# Minibinder variants against acyl-coenzyme A thioesterase THEM4

Target, acyl-coenzyme A thioesterase THEM4 from Thermomonosporaceae: MTAPTESRSAKRTSAASEITTPPPGATVPAVDPAAGQEYELSDEVLGNECFGCGPHVEHGLQMKRIGRDGTTAYGEIVVKREHQGAPGLAHGGILATAMDEILGTSAWLTGGRYVTGRLETDYLAPVPVGSTLYLKAWCNGVEGRKAYIEGEGRIGGPDGPVAVRAAAIFVRVPMEHFTKQR

Starting minibinder: MATLREILRSQLRFFEREVAAGAPPIKTPSEAAEFLNRWMDEMARGEGEEELSSGPITDDEARRYEAVLRRLFPSLPRFIEGVLDWLAAVRAQ

In silico complex, binder last:
């Protein structure tokens, strides 16, 4: 049985620091049923202008949700030439945005609405323009209003080499904060 | 800190050296990532940095760039186009 990749990042499997590690007593909730139902809706319900997931934002990431397993979320983006940093390679900020989006999706699946409180990102390999980046995010625990989420992006598919890892704290906010005019 | 022209010249030098050494065409994005990581490691170590010109990219350099891109990355047209867009933007100065 061979591992798909033996990069230097293979020896470090978690992006979480002490800050982004859930405290004792944090639990991983089951998927919130309302969030699970909402997950199946079009991104157009949440707004067409999201840079991360807006399907019609011309120069955005246009992340597609491609599945979930409980609160673990899967997505993908295709790196566009507008997303470059160095010649032919995705800008690190673009990769961080992709991670924020997929990790936030995992937080959303735990129930409620969240804003990003902290995002820590490790860059492990360059990502060429034209690559499909396969995104996965999972919840390490929820305590109070904080969801502790980790994730990774792999080049070319779910078994491709890891190019980016992230760990984050998402902070739950009241629902009426986002829906006052309804 | 390397200028945009020096970055492009560093990449061109790396690609031409790899072609001269007989590098096979790169087939997948993951292979390209590993290949380009070697270039990025070279840049991080500063190898040959003082030999890189910051003057305007010449027509000859631009033709060589396109040639090596198509030689090395024939299966990655979006990557080639991305690099060529960068090159064109820098040359428009």
């Amino acid at each position: 049985m061979t591992a798909p990749t033996e990069s230097r990042s293979a020896k470090r499997t978690s992006a979480a620091s002490e800050i982004t590690t859930p405290p004792p007593g944090a639990t991983v909730p089951a998927v919130d049923p309302a969030a699970g139902q909402e997950y199946e809706l079009s991104d157009e319900v949440l707004g067409n202008e999201c840079f991360g997931c807006g399907p019609h934002v011309e120069h955005g990431l246009q992340m597609k949700r491609i599945g979930r397993d409980g609160t673990t979320a899967y997505g993908e983006i295709v790196v566009k030439r507008e997303h470059q940093g160095a010649p032919g390679l995705a800008h690190g900020g673009i990769l961080a945005t992709a991670m924020d989006e997929i990790l936030g999706t995992s937080a959303w699946l735990t129930g409620g609405r969240y804003v990003t409180g902290r995002l820590e990102t490790d860059y492990l390999a360059p990502v060429p323009v034209g690559s499909t980046l396969y995104l996965k995010a999972w919840c390490n625990g929820v305590e109070g209003r904080k969801a502790y989420i980790e994730g990774e992006g792999r080049i070319g598919g779910p078994d491709g080499p890891v190019a980016v890892r992230a760990a984050a704290i998402f902070v739950r906010v009241p629902m009426e904060h986002f829906t006052k005019q309804r | 800190m390397a200028t945009l022209r020096e970055i492009l010249r560093s990449q061109l030098r790396f690609f031409e050296r790899e072609v001269a050494a007989g590098a096979p065409p790169i087939k997948t994005p993951s292979e390209a990532a590993e290949f380009l990581n070697r270039w990025m490691d070279e840049m991080a170590r500063g190898e040959g940095e003082e030999e890189l010109s910051s003057g305007p990219i010449t027509d000859d350099e631009a033709r060589r760039y396109e040639a090596v891109l198509r030689r090395l990355f024939p299966s990655l047209p979006r990557f080639i186009e991305g690099v060529l867009d960068w090159l064109a933007a820098v040359r428009a100065q």

All structures and binding outcomes in this document were computed rather than measured.

## Trial 1: E34A/L36Y/F79Y

The predicted effect of E34A/L36Y/F79Y was highly unfavorable for binding, and the starting design remained the template. In that design, binder F79 in helix 4 lay against target G88 and P128. In helix 2, binder L36 grazed target L89 and P126, while binder E34 had no lasting contact. The variant could not be placed reliably on the target, and the loss could not be assigned to any one replacement.

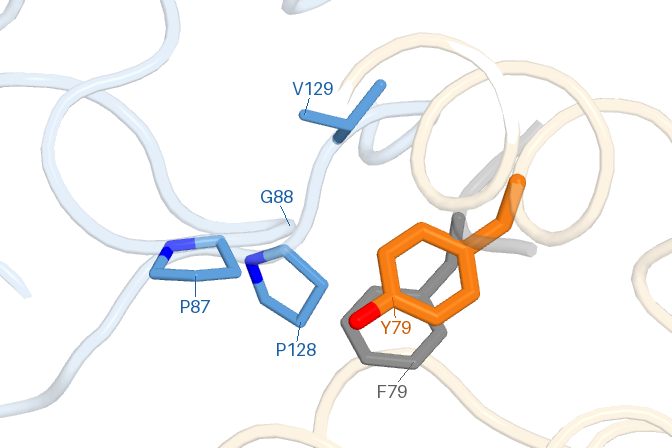
F79Y, overlaid on the template's pose near target P87, G88, P128 and V129, with the old side chain gray, the new one orange and target residues blue. These views use one predicted model apiece and draw its polar contacts as dashes; the discussion ignores those that don't recur across predictions.

## Trial 2: A33G

The computed consequence of A33G was weakened binding, so the template was kept. The methyl group of binder A33 had rested against target P126 and P128, and the glycine variant had no dependable binding position. Glycine removed that small nonpolar contact and may also have loosened helix 2.

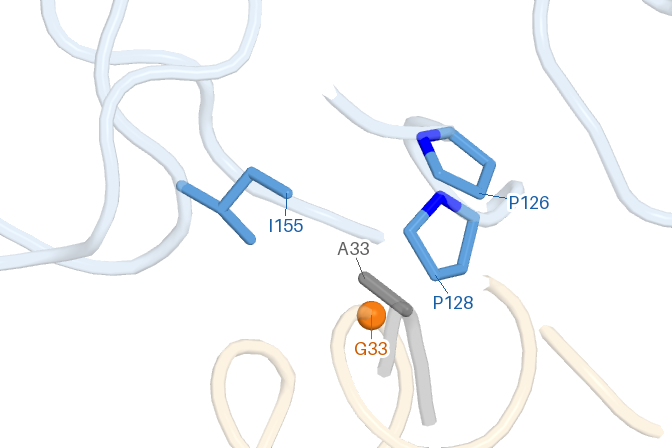
A33G beside target P126, P128 and I155.

## Trial 3: S30Y/R78V/F79Q

According to the structural model, S30Y/R78V/F79Q greatly decreased binding, and it was set aside. Binder S30 had touched target P161, binder R78 had met target G130, and binder F79 had covered target G88 and P128. The variant's placement was too uncertain to show new contacts, and the effects of the replacements could not be separated.

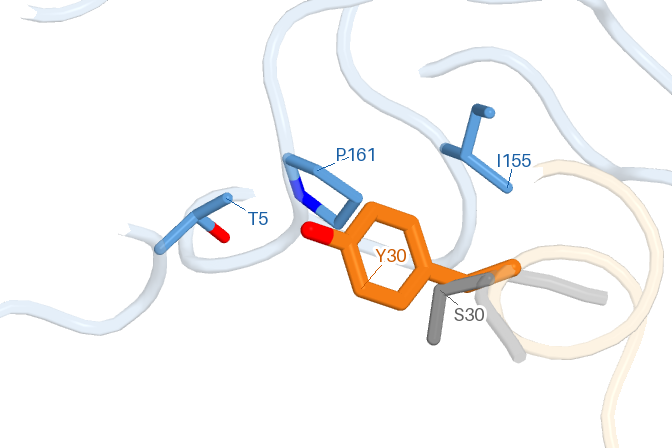
S30Y, overlaid on the template's pose near target T5, I155 and P161.

## Trial 4: F79Q

F79Q alone was predicted to be highly unfavorable for binding and was not retained. With the binder's phenyl ring gone from target G88 and P128, no convincing complex emerged. Glycine and proline offer a surface suited to a flat nonpolar ring, which flexible, polar glutamine probably covered poorly. This replacement by itself was enough to produce a large loss like that in trial 3.

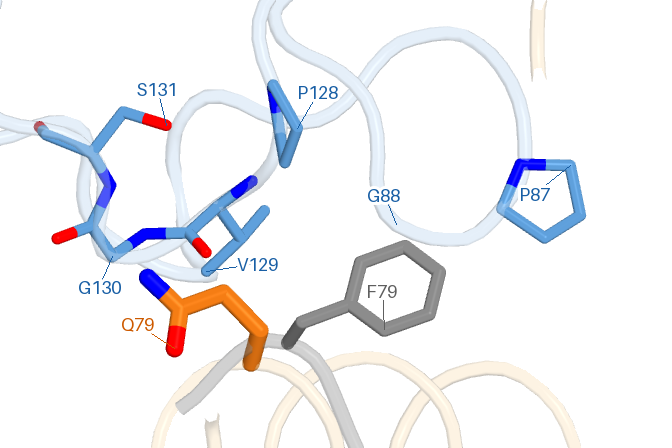
F79Q, overlaid on the template's pose near target P87, G88, P128 and V129.

## Trial 5: F79S

F79S resulted in greatly weakened predicted binding, leaving the template unchanged. Again the binder had no well-defined position on the target. Serine is polar and much shorter than phenylalanine, so it presumably left the space over target G88 and P128 unfilled.

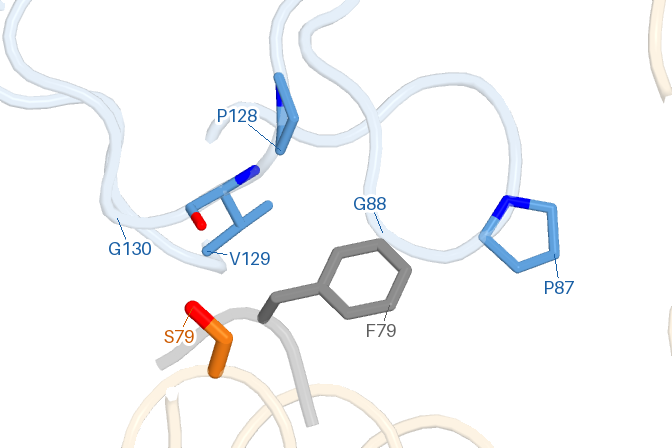
F79S, overlaid on the template's pose near target P87, G88, P128 and V129.

## Trial 6: R78A

In the model, R78A increased binding, and the variant became the template. Binder R78 in helix 4 had leaned on target G130, whereas alanine met the adjacent strand residue, target V129. Binder A33 lost its contact with target P126. Arginine had formed no salt bridge to the target, so its long, positively charged side chain may have cost more than it contributed.

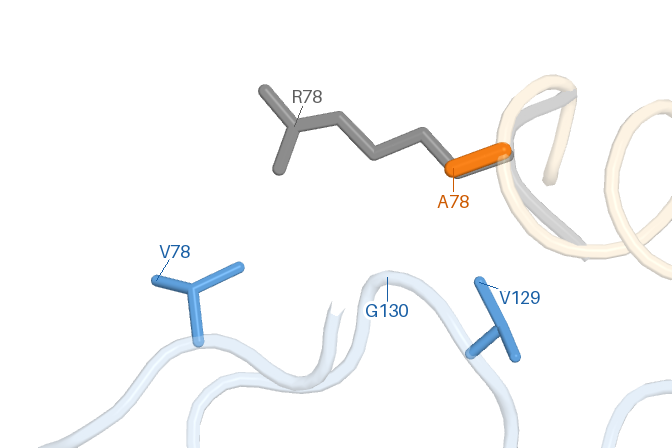
R78A beside target V78, V129 and G130.

## Trial 7: S30A/N37S/W86Y

The predicted effect of S30A/N37S/W86Y was favorable for binding, and all three replacements entered the template. Binder A30 kept serine's contact with target P161, while binder S37 only brushed target P126, where asparagine had sat more snugly. Binder W86 had spanned the target loop from Q84 to P87. Tyrosine stayed against target Q84 and P87 and formed a hydrogen bond to the backbone of target G85. Binder L4 also gained contact with target P87.

The hydrogen bond and alanine's preference for helices were both plausible contributors, but this trial isolated neither.

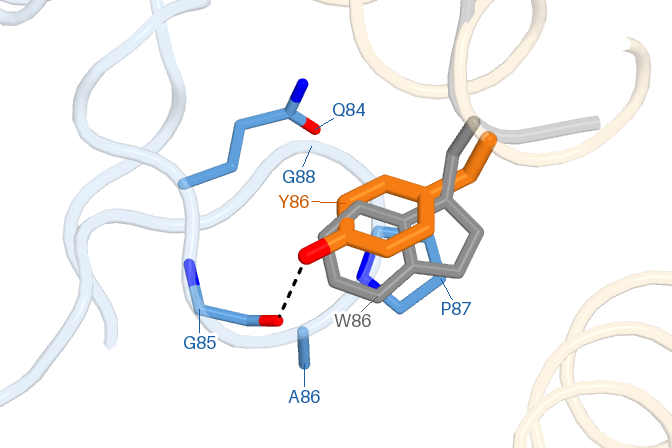
W86Y along target Q84, G85, A86, P87 and G88.

## Trial 8: A32V/F79W/D85S

The computed consequence of A32V/F79W/D85S was greatly weakened binding, and the template stood. Binder V32 made fuller contact with target P128 than alanine had, and binder W79 still covered target G88 and P128. Binder S85 exchanged aspartate's salt bridge with target R81 for a hydrogen bond to target Q84. Elsewhere, binder A78 and E81 parted from target V129 and R81, respectively. Crowding around target P128, the missing charge pair, or both could have been responsible.

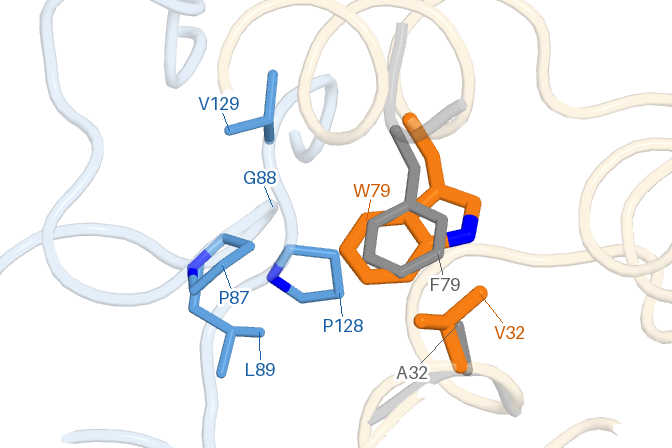
F79W and A32V near target P87, G88, L89, P128 and V129.

## Trial 9: A32M

According to the model, A32M decreased binding, so it was dropped. Methionine pressed against target P128, which binder A32 had scarcely reached. However, binder L4, A78 and E81 lost their respective contacts with target P87, V129 and R81. Added bulk on helix 2 may have shifted the rest of the binder, an interpretation consistent with the similar losses in trial 8.

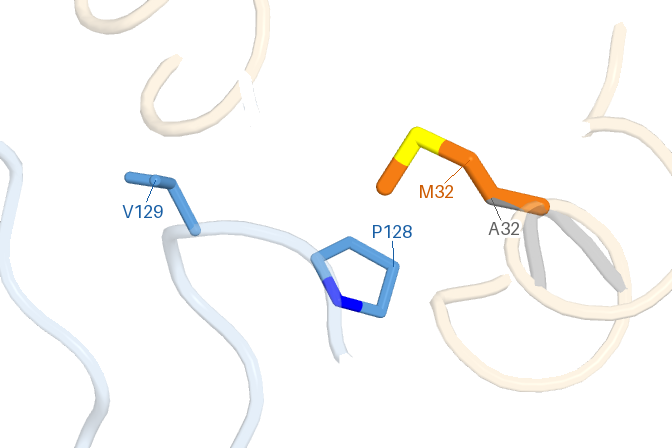
A32M beside target P128 and V129.

## Trial 10: P29R/S37G/F79G

P29R/S37G/F79G was predicted to be highly unfavorable for binding and was not carried forward. In the template, binder P29 met target S131, binder S37 skimmed target P126, and binder F79 lay over target G88 and P128. No reliable arrangement was found for the variant. Given trials 4 and 5, removal of the ring was a likely cause, though the other replacements may have added to the loss.

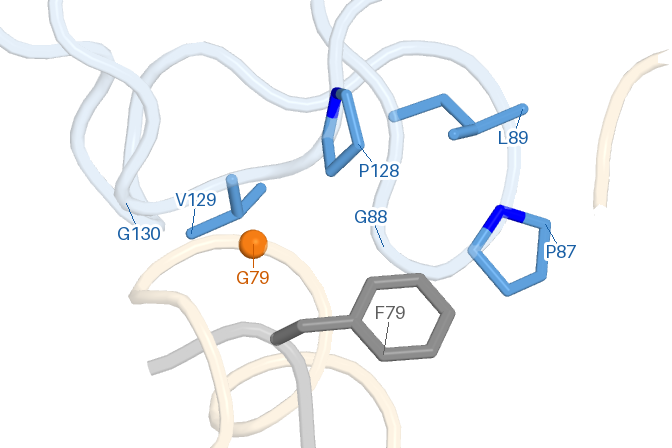
F79G, overlaid on the template's pose near target P87, G88, L89 and P128.

## Trial 11: A78E

A78E resulted in strengthened predicted binding and joined the template. Binder E78 lay against target G130, whereas alanine had touched target V129. Along helix 2, binder A33, L36 and S37 gained contacts with target P128, L89 and P126, respectively, while binder L4 left target P87.

Glutamate thus ranked above alanine, and alanine above arginine, which suggested that charge mattered more than small size. Glutamate formed no salt bridge with the target, so the benefit may have come from longer-range electrostatics or better seating of helix 2.

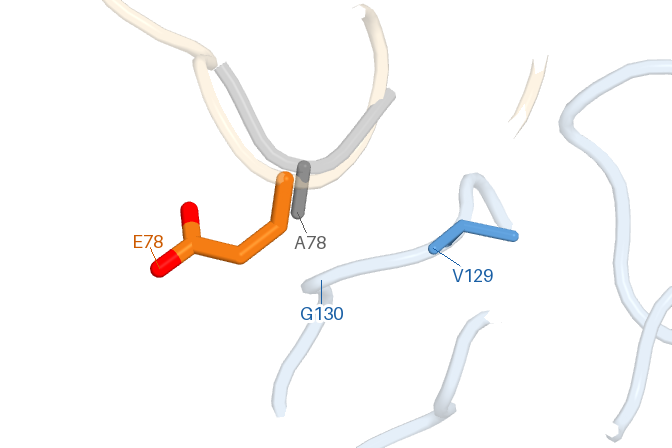
A78E beside target V129 and G130.

## Trial 12: Y86W

In the structural model, Y86W decreased binding, and the template kept tyrosine. Both rings lay along target Q84, A86 and P87 and hydrogen-bonded to the backbone of target G85, so that bond did not explain the difference. Tryptophan also rested on target G85, but binder Q11 lost its hydrogen bond to the backbone of target P87, and binder L36 and S37 drew away from target L89 and P126. The larger ring seemed to fit locally at the expense of the other helices.

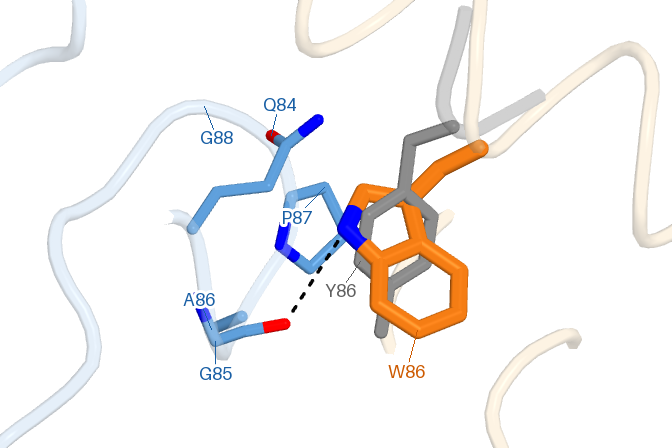
Y86W along target Q84, G85, A86, P87 and G88.

## Trial 13: D85E

The predicted effect of D85E was roughly neutral for binding, and aspartate stayed in the template. At binder position 85, either acid lay against target R81 and formed a salt bridge with it. The flexible arginine apparently accommodated the extra methylene group.

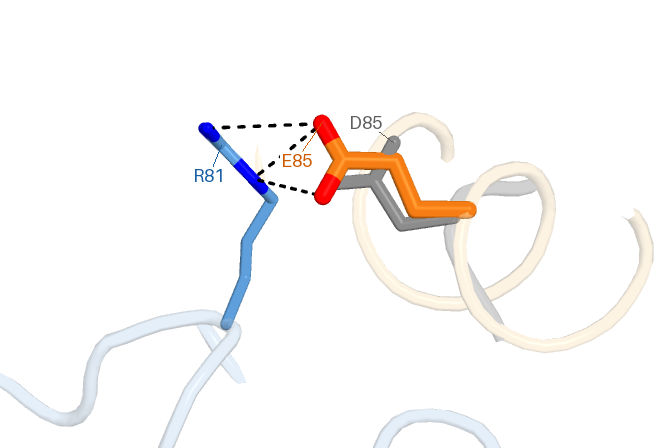
D85E beside target R81.

## Trial 14: A33I

The computed consequence of A33I was weakened binding, so the template was unchanged. Binder A33 had sat against target P128, while isoleucine reached target A125, I155 and P161 instead. Binder L36 and S37 lost touch with target L89 and P126. The branched side chain probably propped helix 2 away from the surface.

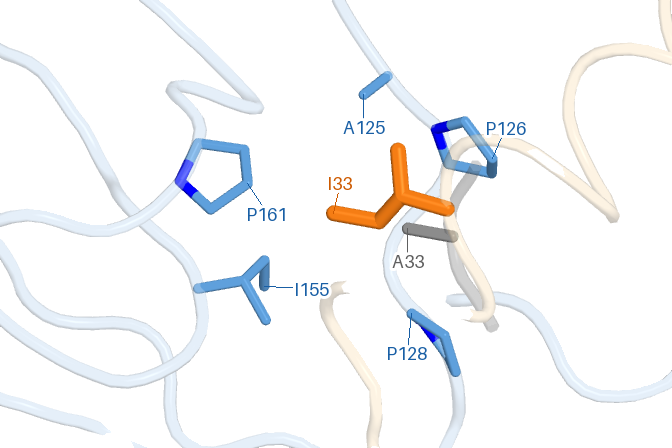
A33I among target A125, P126, P128, I155 and P161.

## Trial 15: A33L

According to the model, A33L decreased binding, and alanine was retained. Leucine traded the contact with target P128 for target A125, P126, I155 and P161. Meanwhile, binder P29 separated from target S131, and binder W39 from target A86. With glycine, isoleucine and leucine all ranking below alanine, this position appeared to suit a methyl group and little more.

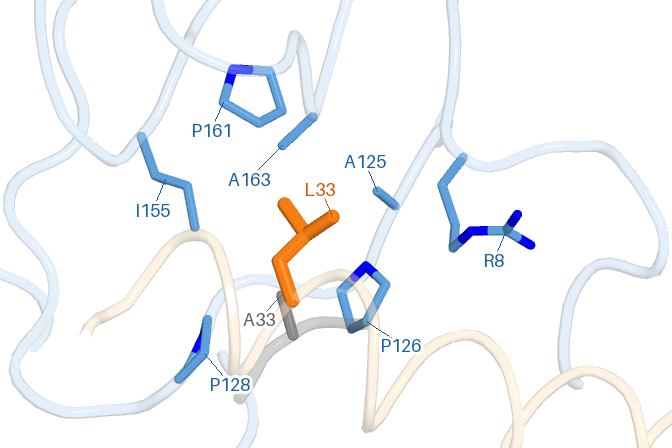
A33L among target A125, P126, P128, I155 and P161.

## Trial 16: Q11F

Q11F was predicted to be unfavorable for binding and was not adopted. Binder Q11 in helix 1 had donated a hydrogen bond to the backbone of target P87, whereas phenylalanine could only lie against that residue. Binder L4 regained target P87, binder F79 formed a backbone-to-backbone hydrogen bond with target V129, and binder D85 hydrogen-bonded to target Q84. However, binder A33, L36 and S37 lost target P128, L89 and P126. The gains apparently did not make up for losing the glutamine's bond and these helix 2 contacts.

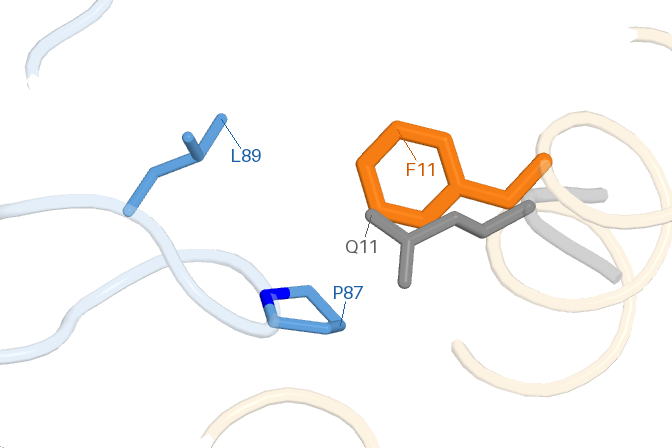
Q11F beside target P87 and L89.

## Trial 17: W39F

W39F resulted in weakened predicted binding, and the template kept tryptophan. Binder W39 in helix 2 had reached target A86, but the smaller phenylalanine made no persistent contact. Binder Y86 gained a contact with target G85, while binder Q11 lost its hydrogen bond to target P87, and binder A33 and L36 left target P128 and L89. The larger indole may have both reached the loop and supported the surrounding interface.

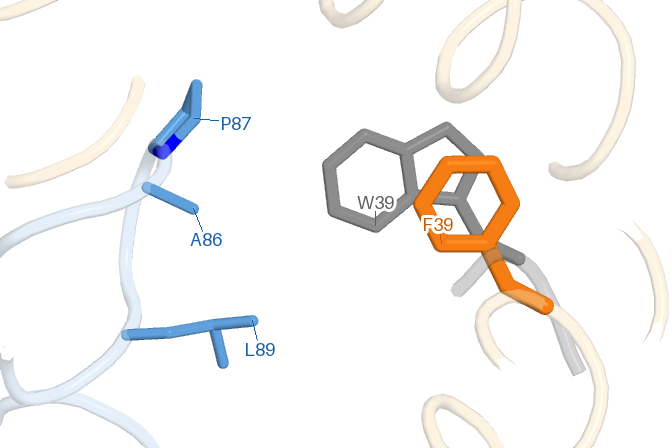
W39F near target A86, P87 and L89.

## Trial 18: G82L/D85I/Y86I

In the model, G82L/D85I/Y86I greatly decreased binding, and it was set aside. The backbone of binder G82 had hydrogen-bonded to target Q84, binder D85 had paired with target R81, and binder Y86 had lain along the target loop, bonding to its backbone at G85. The variant had no trustworthy placement. The isoleucines removed the charge and the hydrogen-bonding ring, and leucine may have obstructed the close approach of helix 4, but their separate effects were unresolved.

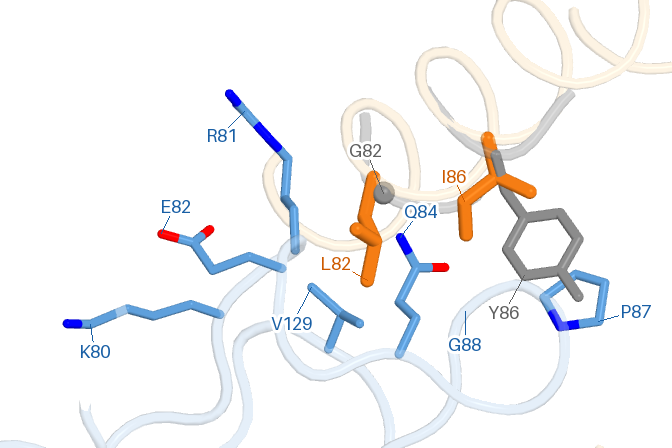
Y86I and G82L, overlaid on the template's pose near target R81, Q84, P87 and G88.

## The final design

The best design was the template from trial 11, carrying S30A/N37S/R78E/W86Y. Its predicted binding ranked far above that of the start, and its interface was modelled with confidence.

Final sequence: MATLREILRSQLRFFEREVAAGAPPIKTPAEAAEFLSRWMDEMARGEGEEELSSGPITDDEARRYEAVLRRLFPSLPEFIEGVLDYLAAVRAQ

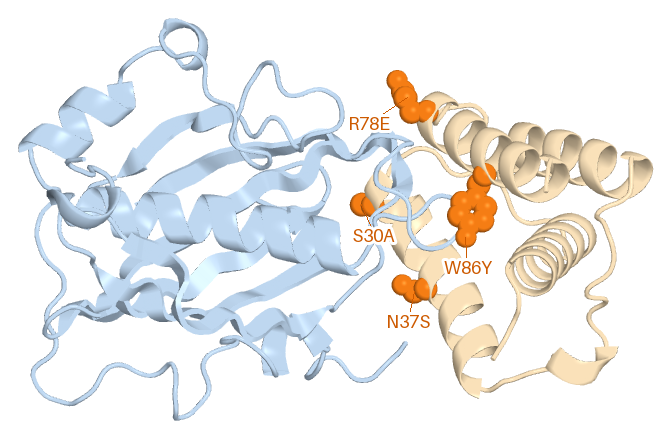
The whole final complex, with the target pale blue, the binder pale orange and the side chains that differ from the start shown as orange spheres.

## What the predictions favored

The predictions favored a binder that fitted closely against two target segments, the loop from R81 to L89 and the stretch from P126 to S131. Binder F79 bridged them at target G88 and P128. Glutamine or serine there was enough to cause a large predicted loss, while tyrosine, tryptophan and glycine appeared only in combinations, all of which ranked far lower.

Against the target loop, the favored binder side chains were glutamine at 11 and tyrosine at 86 for hydrogen bonds to the backbone, tryptophan at 39 to reach target A86, and either acid at 85 to pair with target R81. Binder I7, L8 and V83 surrounded target P87, and binder M40 met target L89 and P126, although these positions were never varied. Binder G82 supplied a backbone hydrogen bond to target Q84.

Against the other segment, the predictions favored alanine at binder positions 32 and 33, and glutamate over alanine or arginine at 78. Binder A30 and S37 were compatible with this fit, but neither was tested alone.

The changes to avoid were removing the ring at binder position 79, trimming 33 or 39, and adding bulk at 11, 32, 33 or 86. Larger side chains there often gained local contacts while others were lost across the interface, and predicted binding fell.